Biochemist: The target is a DUF6455 domain-containing protein from Rhodobacterales, possibly just one domain of it.

Target sequence: MIGYVEAPRAWSLTRGMARVAGVNLPDAVLEGWLTRAELAEMVDRCQTCTASDACTGWLSHSGRSTVLPAFCRNKTEIEALAS

Starting minibinder: MNIINIILDIIDQLIIELDKNHPETAKKFQKTVDELTQALAGGEGGDEGALEDFQAIAEEIQQILEAVLEEDEDDDDLEEILKAFKEAYEAFVE

The two are predicted to dock like this:
């Protein structure tokens, strides 16, 4: 599975965005809410994302939020996991 | 770059990989790491008791993963992740 070793920046941004929304990615996987294939797709979207500077800046100012920024390609998926 | 955050990034992937063949171990460490992560965030990573707990947990994780890899030597993904964890942890304790 694509993760920290293969894509450390993308993994960190994906994990950070999820945590701001209150989503623990290991919890979601272990509970069956998120498949490993779906998680790999989320990380891949971050790896190919052209908004990584905006993402990094937003994460550095955010503590917790129920609404993720519109530029995030994983917004819909992460917000669904947070509900 | 916060080295603790790098280690936590790696631990989250380790838990997910452990769940493939060792789900009870993955759940145990997930609960413990979640509690430690909250304690570290609340103390801005400065609580000495939380840091000592973090180190003890990190060393236990390494011991268990080494034992898992002795039994499941062909889990290349887990081996690679453990290597990354060890490198990050060595940088942290330095």
């Amino acid at each position: 599975m694509i993760g920290y070793v293969e894509a450390p920046r993308a993994w960190s941004l994906t994990r950070g965005m999820a945590r701001v929304a209150g989503v623990n990615l290991p919890d979601a996987v272990l509970e069956g809410w998120l498949t490993r294939a779906e998680l790999a797709e989320m990380v891949d979207r971050c790896q190919t994302c052209t908004a990584s500077d905006a993402c990094t800046g937003w994460l550095s100012h955010s503590g917790r939020s129920t609404v993720l920024p519109a530029f995030c390609r994983n917004k819909t998926e992460i917000e669904a996991l947070a509900s | 770059m916060n080295i603790i955050n790098i280690i936590l990034d790696i631990i989250d992937q380790l838990i997910i990989e452990l769940d493939k063949n060792h789900p009870e171990t993955a759940k145990k460490f997930q609960k413990t790491v979640d509690e430690l992560t909250q304690a570290l965030a609340g103390g801005e990573g400065g609580d000495e008791g939380a840091l000592e707990d973090f180190q003890a947990i990190a060393e236990e994780i390494q011991q268990i993963l080494e034992a898992v890899l002795e039994e499941d030597e062909d889990d290349d993904d887990l081996e690679e992740i453990l290597k990354a964890f060890k490198e990050a942890y060595e940088a942290f304790v330095e």

How does the binder sit?

Structural biologist: Its first helix runs from the target's loop at Tyr4, past Trp11 and Arg15, to Pro26, Leu30 and Arg36. Its second and fourth helices touch the edges. All structures here are computed, and changes in binding are a model's assessment of each variant's interface, not measurements.

Biochemist: The first round is Q30M with D34N. Binder Gln30 hydrogen-bonds to target Asp27, and binder Asp34 sits near that same acid. What do they do to binding?

Structural biologist: Nothing notable; predicted binding holds steady, so we keep the starting design. Met30 still packs against target Asp27 and Leu30, and Asn34 makes no stable contact. Losing a hydrogen bond may offset relieving a repulsion.

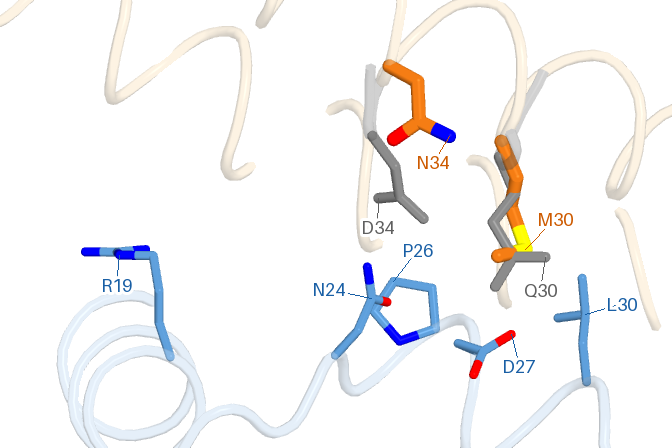
Q30M and D34N near target Asp27 and Leu30, with old side chains gray, new ones orange and target residues blue. These views use one predicted model apiece and draw its polar contacts as dashes; the text counts only contacts that most of the models share.

Biochemist: Would it bind better or worse after D12A and F85L? Asp12 forms a salt bridge with target Arg15; Phe85 is off the interface.

Structural biologist: Neither, it should be similar, and neither is kept. Ala12 touches only target Pro26, so that bridge looks dispensable here.

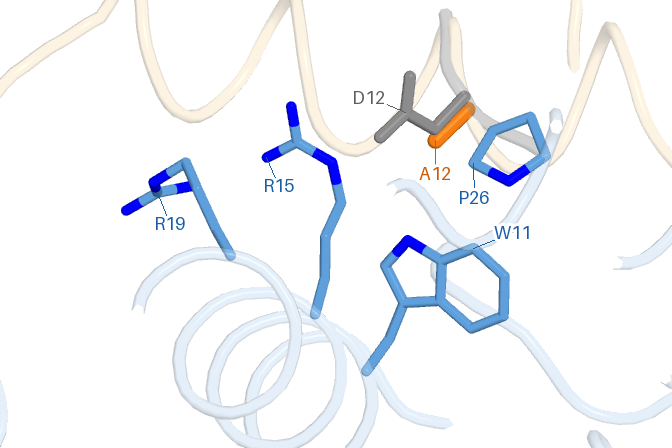
D12A beside target Arg15 and Pro26.

Biochemist: In helix 2, Lys27 grazes target Leu30, while Thr37 and Ala41 make no steady contact. Do K27R, T37E and A41D give better affinity?

Structural biologist: Yes, better predicted affinity, and all are carried forward. Arg27 pairs with target Glu31 and hydrogen-bonds to the backbone of target Leu30. Glu37 bridges target Arg15 and Arg19, while Asp41 has no partner in this model. Matching charges probably helps, though no mutation is isolated.

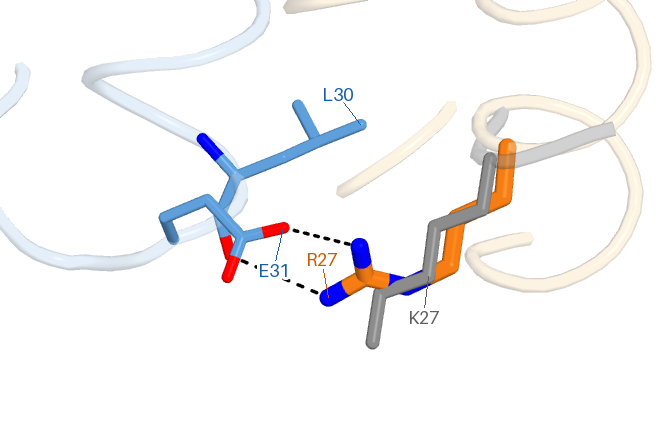
K27R beside target Leu30 and Glu31.

Biochemist: What do I10K and K20E do? In helix 1, Ile10 packs against target Tyr4, and Lys20 against target Arg36.

Structural biologist: They weaken predicted binding sharply and are dropped. The model finds no reliable placement, so there are no contacts to read. A charge replacing the hydrophobic support for target Tyr4 is one possible cause.

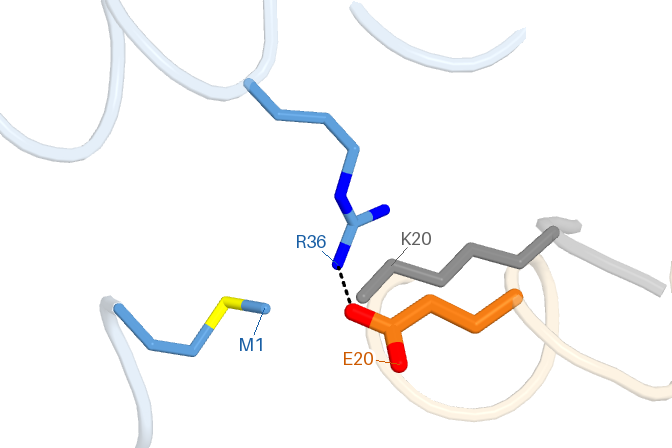
K20E with target Met1 and Arg36.

Biochemist: Better or worse after D12N and E80D? Asp12 pairs with target Arg15, and Glu80, in helix 4, rests against target Val5.

Structural biologist: Worse, by the prediction, so we discard them. Asn12 loses the bridge, Asp80 hardly reaches target Val5, and binder Gln13 and Ile81 lose contacts with that loop. Since alanine was tolerated at 12, I suspect the loosened loop more than the missing charge.

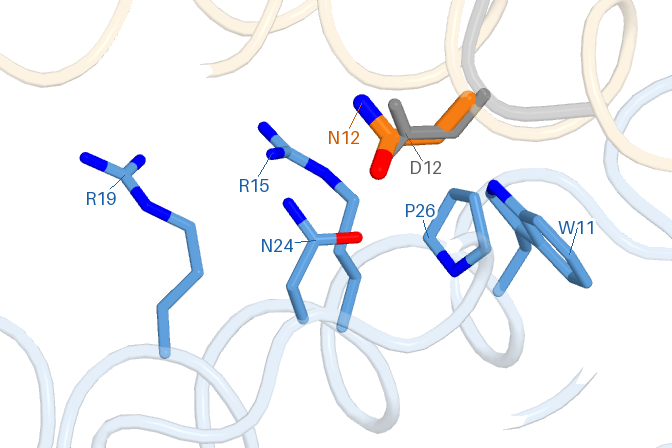
D12N near target Arg15 and Pro26.

Biochemist: Gln13, in helix 1, hydrogen-bonds to target Glu6 and the backbone of target Tyr4 and Val5. Lys20 lies against target Arg36. Do Q13V and K20W improve on the best design so far?

Structural biologist: No, computed affinity is far poorer, and both go. Val13 packs against target Ile2, Tyr4 and Trp11, but its side chain cannot hydrogen-bond, which likely matters. Trp20 still meets target Arg36, though binder Asp19 loses its bridge there.

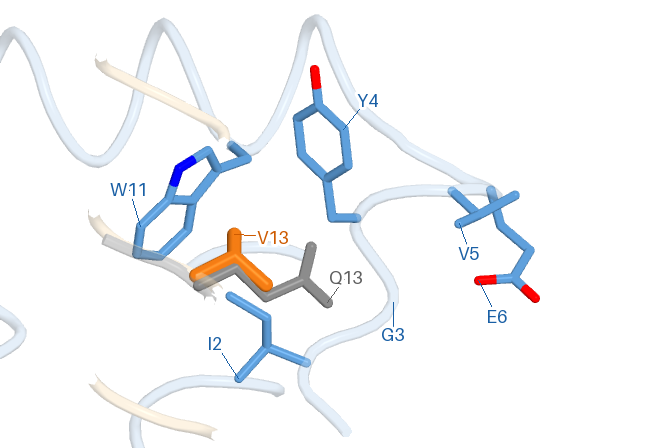
Q13V among target Ile2, Tyr4, Val5, Glu6 and Trp11.

Biochemist: What about K20L with D34N? Lys20 touches target Arg36; Asp34 now hydrogen-bonds to target Asn24, near target Asp27.

Structural biologist: Modelled binding holds steady, and the best design so far stands. Leu20 keeps the packing, suggesting that lysine's charge is unnecessary. Asn34 bonds to both target residues without evident gain.

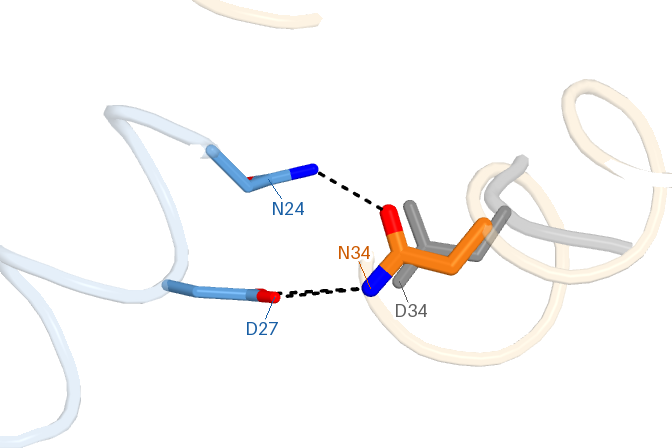
D34N beside target Asn24 and Asp27.

Biochemist: Would I16Y and E37D make it better or worse? Ile16, in helix 1, packs against target Pro26 and Val29; Glu37 bridges target Arg15 and Arg19.

Structural biologist: Much worse, the prediction says, so neither stays. No convincing complex emerges. Tyrosine may be too bulky for that hydrophobic patch, and aspartate too short to span both arginines.

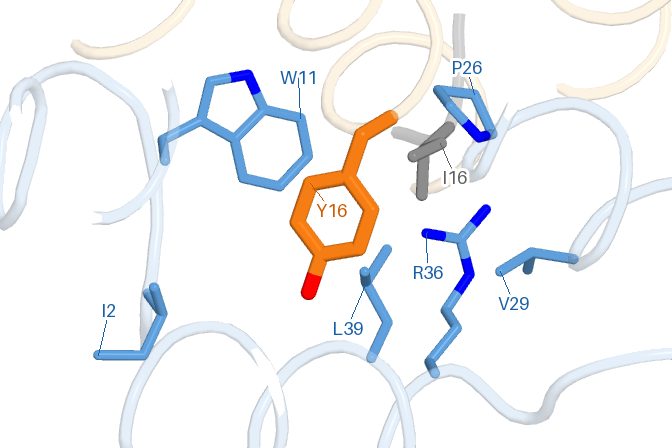
I16Y among target Trp11, Pro26, Val29 and Arg36.

Biochemist: Do I6N, D12E and R27F raise affinity? Ile6 packs against target Tyr4, Asp12 pairs with target Arg15, and Arg27 with target Glu31.

Structural biologist: No, expected affinity falls steeply, and they are rejected. Without a trustworthy pose I can't assign blame, but asparagine is a poor hydrophobic partner and phenylalanine cannot form a salt bridge.

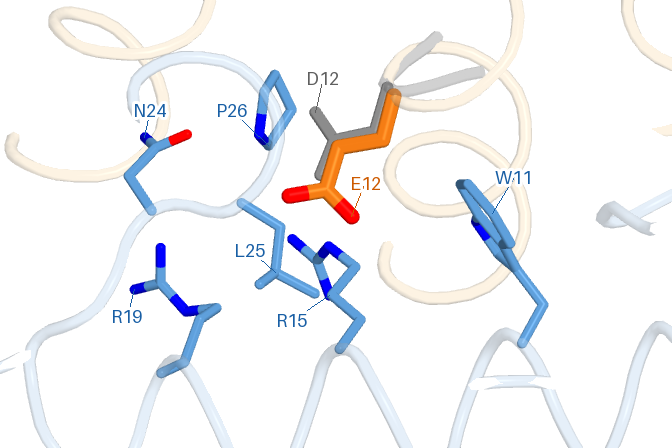
D12E near target Arg15 and Pro26.

Biochemist: What does D9Q do alongside R27F? Asp9, in helix 1, hydrogen-bonds to target Trp11 and Ser12 and pairs with target Arg15. Arg27 holds target Leu30 and Glu31.

Structural biologist: The pair greatly weakens predicted binding and is dropped. Again the placement is uncertain. Removing charged partners at separate sites could explain it, but R27F also appears in the previous variant, so Asp9's share is unclear.

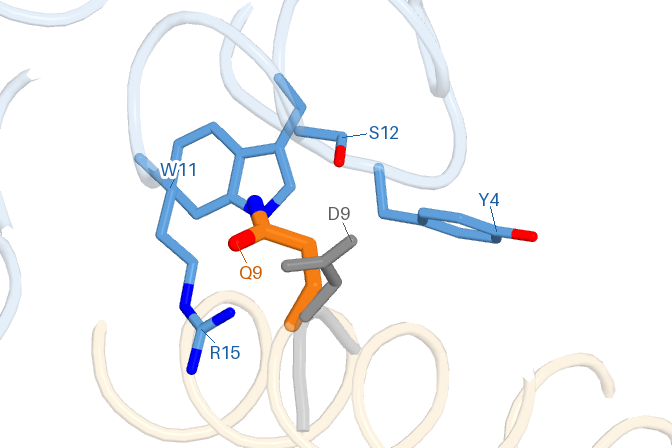
D9Q laid onto the earlier design's pose, with target Tyr4, Trp11, Ser12 and Arg15.

Biochemist: Better or worse with L8F and Q13N? Leu8 only brushes target Arg15, while Gln13 hydrogen-bonds along the target's Tyr4 loop.

Structural biologist: Better in the model, making this the best design so far. Phe8 is just as peripheral. Asn13 keeps the bond to target Tyr4's backbone, and binder Ile16 gains contact with target Trp11, as does binder Gln30 with target Asn24 and Pro26. The shorter amide may seat the helix better, though Phe8 could contribute.

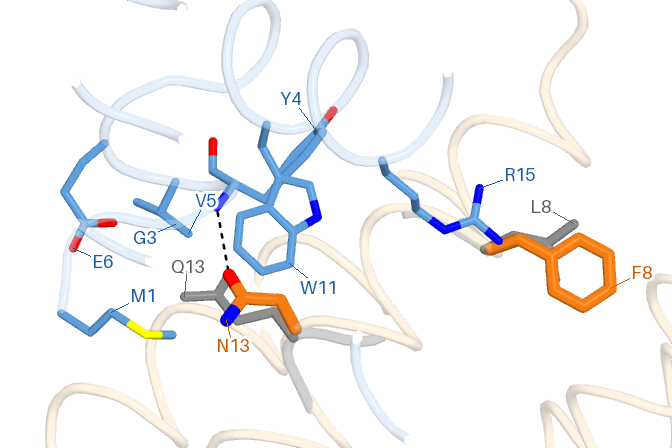
Q13N and L8F with target Tyr4, Trp11 and Arg15.

Biochemist: Do F8H, R27Y and Q30M improve affinity? Phe8 skims target Arg15, Arg27 pairs with target Glu31, and Gln30 hydrogen-bonds to target Asn24.

Structural biologist: No, predicted affinity is poorer, so they aren't kept. His8 stays marginal, Tyr27 scarcely reaches target Leu30 and Glu31, and Met30 packs without hydrogen bonding. Q30M was tolerated earlier, so I lean toward the loss of arginine.

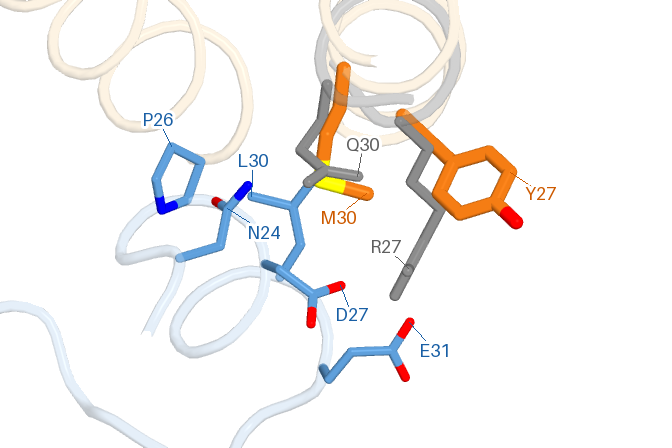
Q30M and R27Y near target Asn24, Leu30 and Glu31.

Biochemist: What do N5M and I15K do? In helix 1, Asn5 grazes target Arg15, and Ile15 packs against target Pro26 and Leu30.

Structural biologist: They weaken computed binding greatly and are discarded. Met5 remains peripheral. Lys15 gains a bridge to target Asp27 but leaves target Leu30, and binder Ile16 loses target Val29. The bridge probably can't repay the disrupted hydrophobic packing.

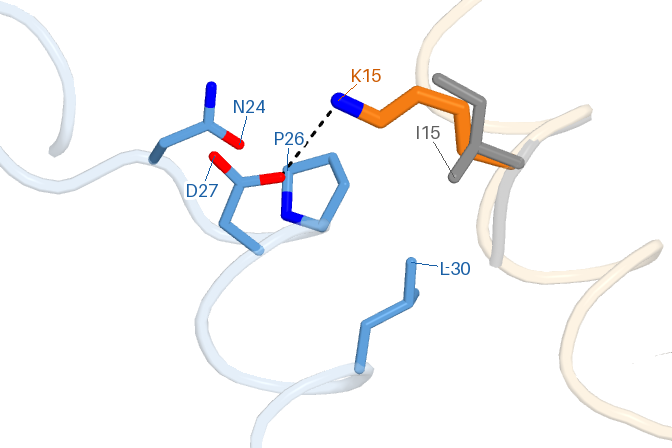
I15K beside target Pro26, Asp27 and Leu30.

Biochemist: Ile10 supports target Tyr4, and Glu37 pairs with target Arg15 and Arg19. Better or worse after I10M and E37R?

Structural biologist: Far worse, as modelled, so we keep neither. Met10 preserves the packing, but Arg37 loses both bridges and puts a positive charge beside target Arg15. That reversal is the likelier cause.

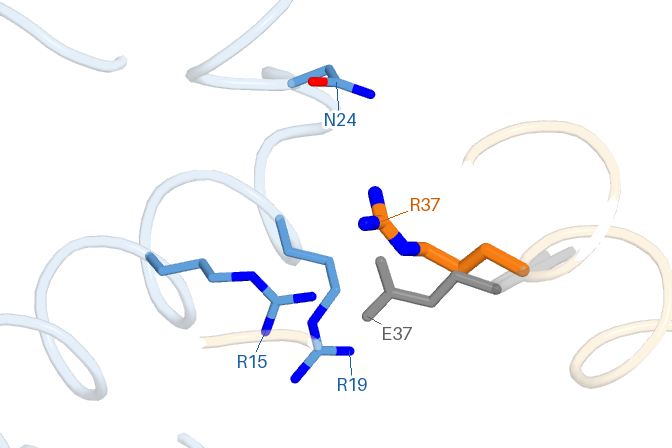
E37R with target Arg15, Arg19 and Asn24.

Biochemist: Do F8L and N13D beat the best design so far on affinity? Phe8 brushes target Arg15; Asn13 bonds to target Tyr4's backbone.

Structural biologist: No, they are predicted to be poorer and are set aside. Leu8 makes the same faint contact. Asp13 keeps the bond but brings a negative charge near target Glu6, which may be unfavorable.

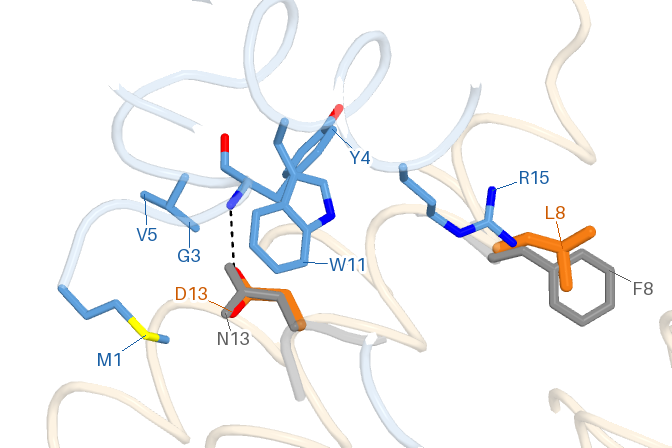
N13D and F8L with target Tyr4, Trp11 and Arg15.

Biochemist: What do D19A and A84H do? Asp19, in helix 1, pairs with target Arg36 and touches target Leu30. Ala84, in helix 4, touches target Tyr4.

Structural biologist: They strengthen predicted binding, and both are carried forward. Ala19 keeps the packing but loses the bridge. His84 covers target Tyr4 and Val5, and binder Asp77 and Glu80 no longer crowd target Glu6. A better fit along that loop may outweigh the lost bridge.

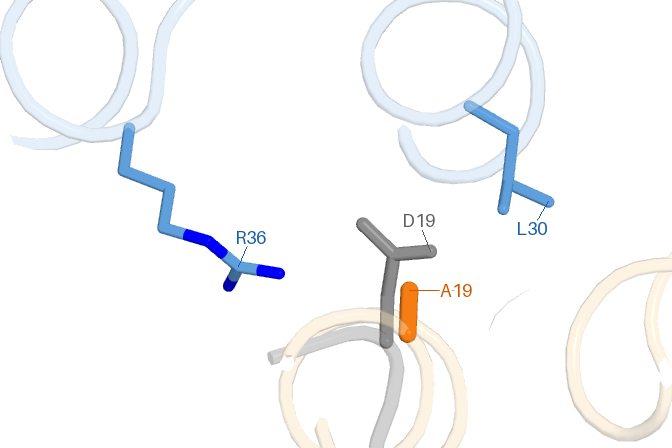
D19A beside target Leu30 and Arg36.

Biochemist: Better or worse after I6D and Q30A? Ile6 packs against target Tyr4; Gln30 bonds to target Asn24 and lies across target Pro26, Asp27 and Leu30.

Structural biologist: Worse, according to the model, so both are dropped. Asp6 has no stable contact, and Ala30 hardly reaches the target. Lost packing at either site could account for it.

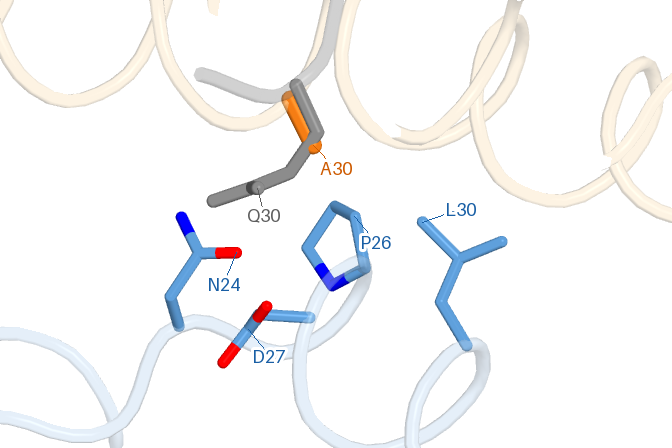
Q30A near target Asn24, Pro26, Asp27 and Leu30.

Biochemist: Do N13D, E17Q and D34N give better affinity? Asn13 bonds to target Tyr4's backbone, Glu17 has no steady partner, and Asp34 now only grazes target Asn24.

Structural biologist: No, computed affinity is poorer, and none is kept. Asp13 retains the bond, and the others change little, so the contacts don't explain it. Still, both Asp13 variants do worse, hinting that neutrality matters there.

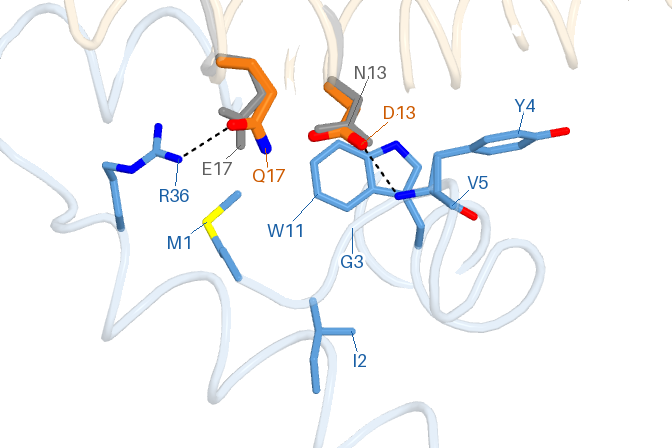
N13D and E17Q with target Tyr4, Trp11 and Arg36.

Biochemist: What do F8H, N13R and E37D do? Phe8 skims target Arg15, Asn13 meets target Tyr4 and Trp11, and Glu37 bridges target Arg15 and Arg19.

Structural biologist: They weaken predicted binding sharply and are rejected. His8 gains a hydrogen bond to target Arg19, and Arg13 keeps the backbone bond. But Asp37 reaches only target Arg19, with which binder Asp41 loses a bridge it had acquired. The shorter acid and the bulky charge at 13 are both plausible causes.

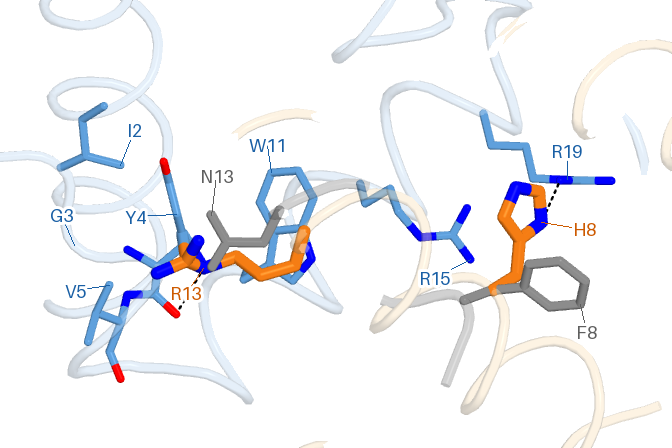
N13R and F8H with target Tyr4, Trp11, Arg15 and Arg19.

Biochemist: Which design is best overall?

Structural biologist: The one carrying L8F, Q13N, D19A, K27R, T37E, A41D and A84H. It has a confidently modelled interface and is predicted to bind far better than the starting design.

Final sequence: MNIINIIFDIIDNLIIELAKNHPETARKFQKTVDELEQALDGGEGGDEGALEDFQAIAEEIQQILEAVLEEDEDDDDLEEILKHFKEAYEAFVE

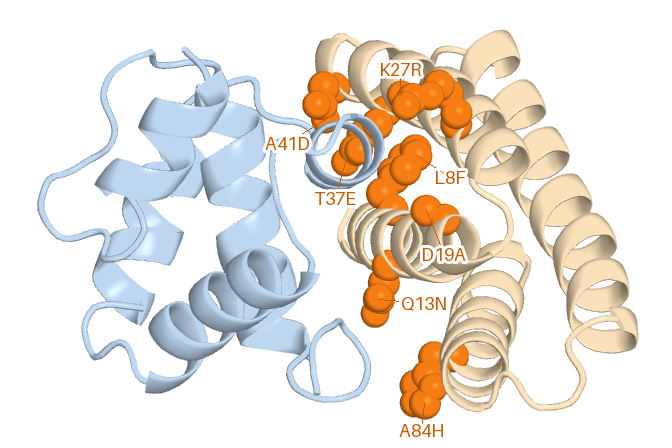
The final complex, with the target pale blue, the binder pale orange and side chains that differ from the start as orange spheres.

Biochemist: So what does this target want from a binder?

Structural biologist: With the caveat that the mutations come in groups, the predictions favor hydrophobic side chains at binder positions 6 and 10 against target Tyr4, with histidine at 84 also covering target Val5. They favor isoleucines at 15 and 16 on the patch around target Pro26, and a small neutral amide at 13 for target Tyr4's backbone.

Around that packing, they favor complementary charges: Asp9, Glu37 and Asp41 facing target Arg15 and Arg19, and Arg27 facing target Glu31. Binder Gln30 adds packing and a bond to target Asn24, while positions 12, 19, 20 and 34 allow some substitution.

They disfavor charges at 6, 10, 13 and 15, tyrosine at 16, aromatics at 27, and a shortened or reversed charge at 37.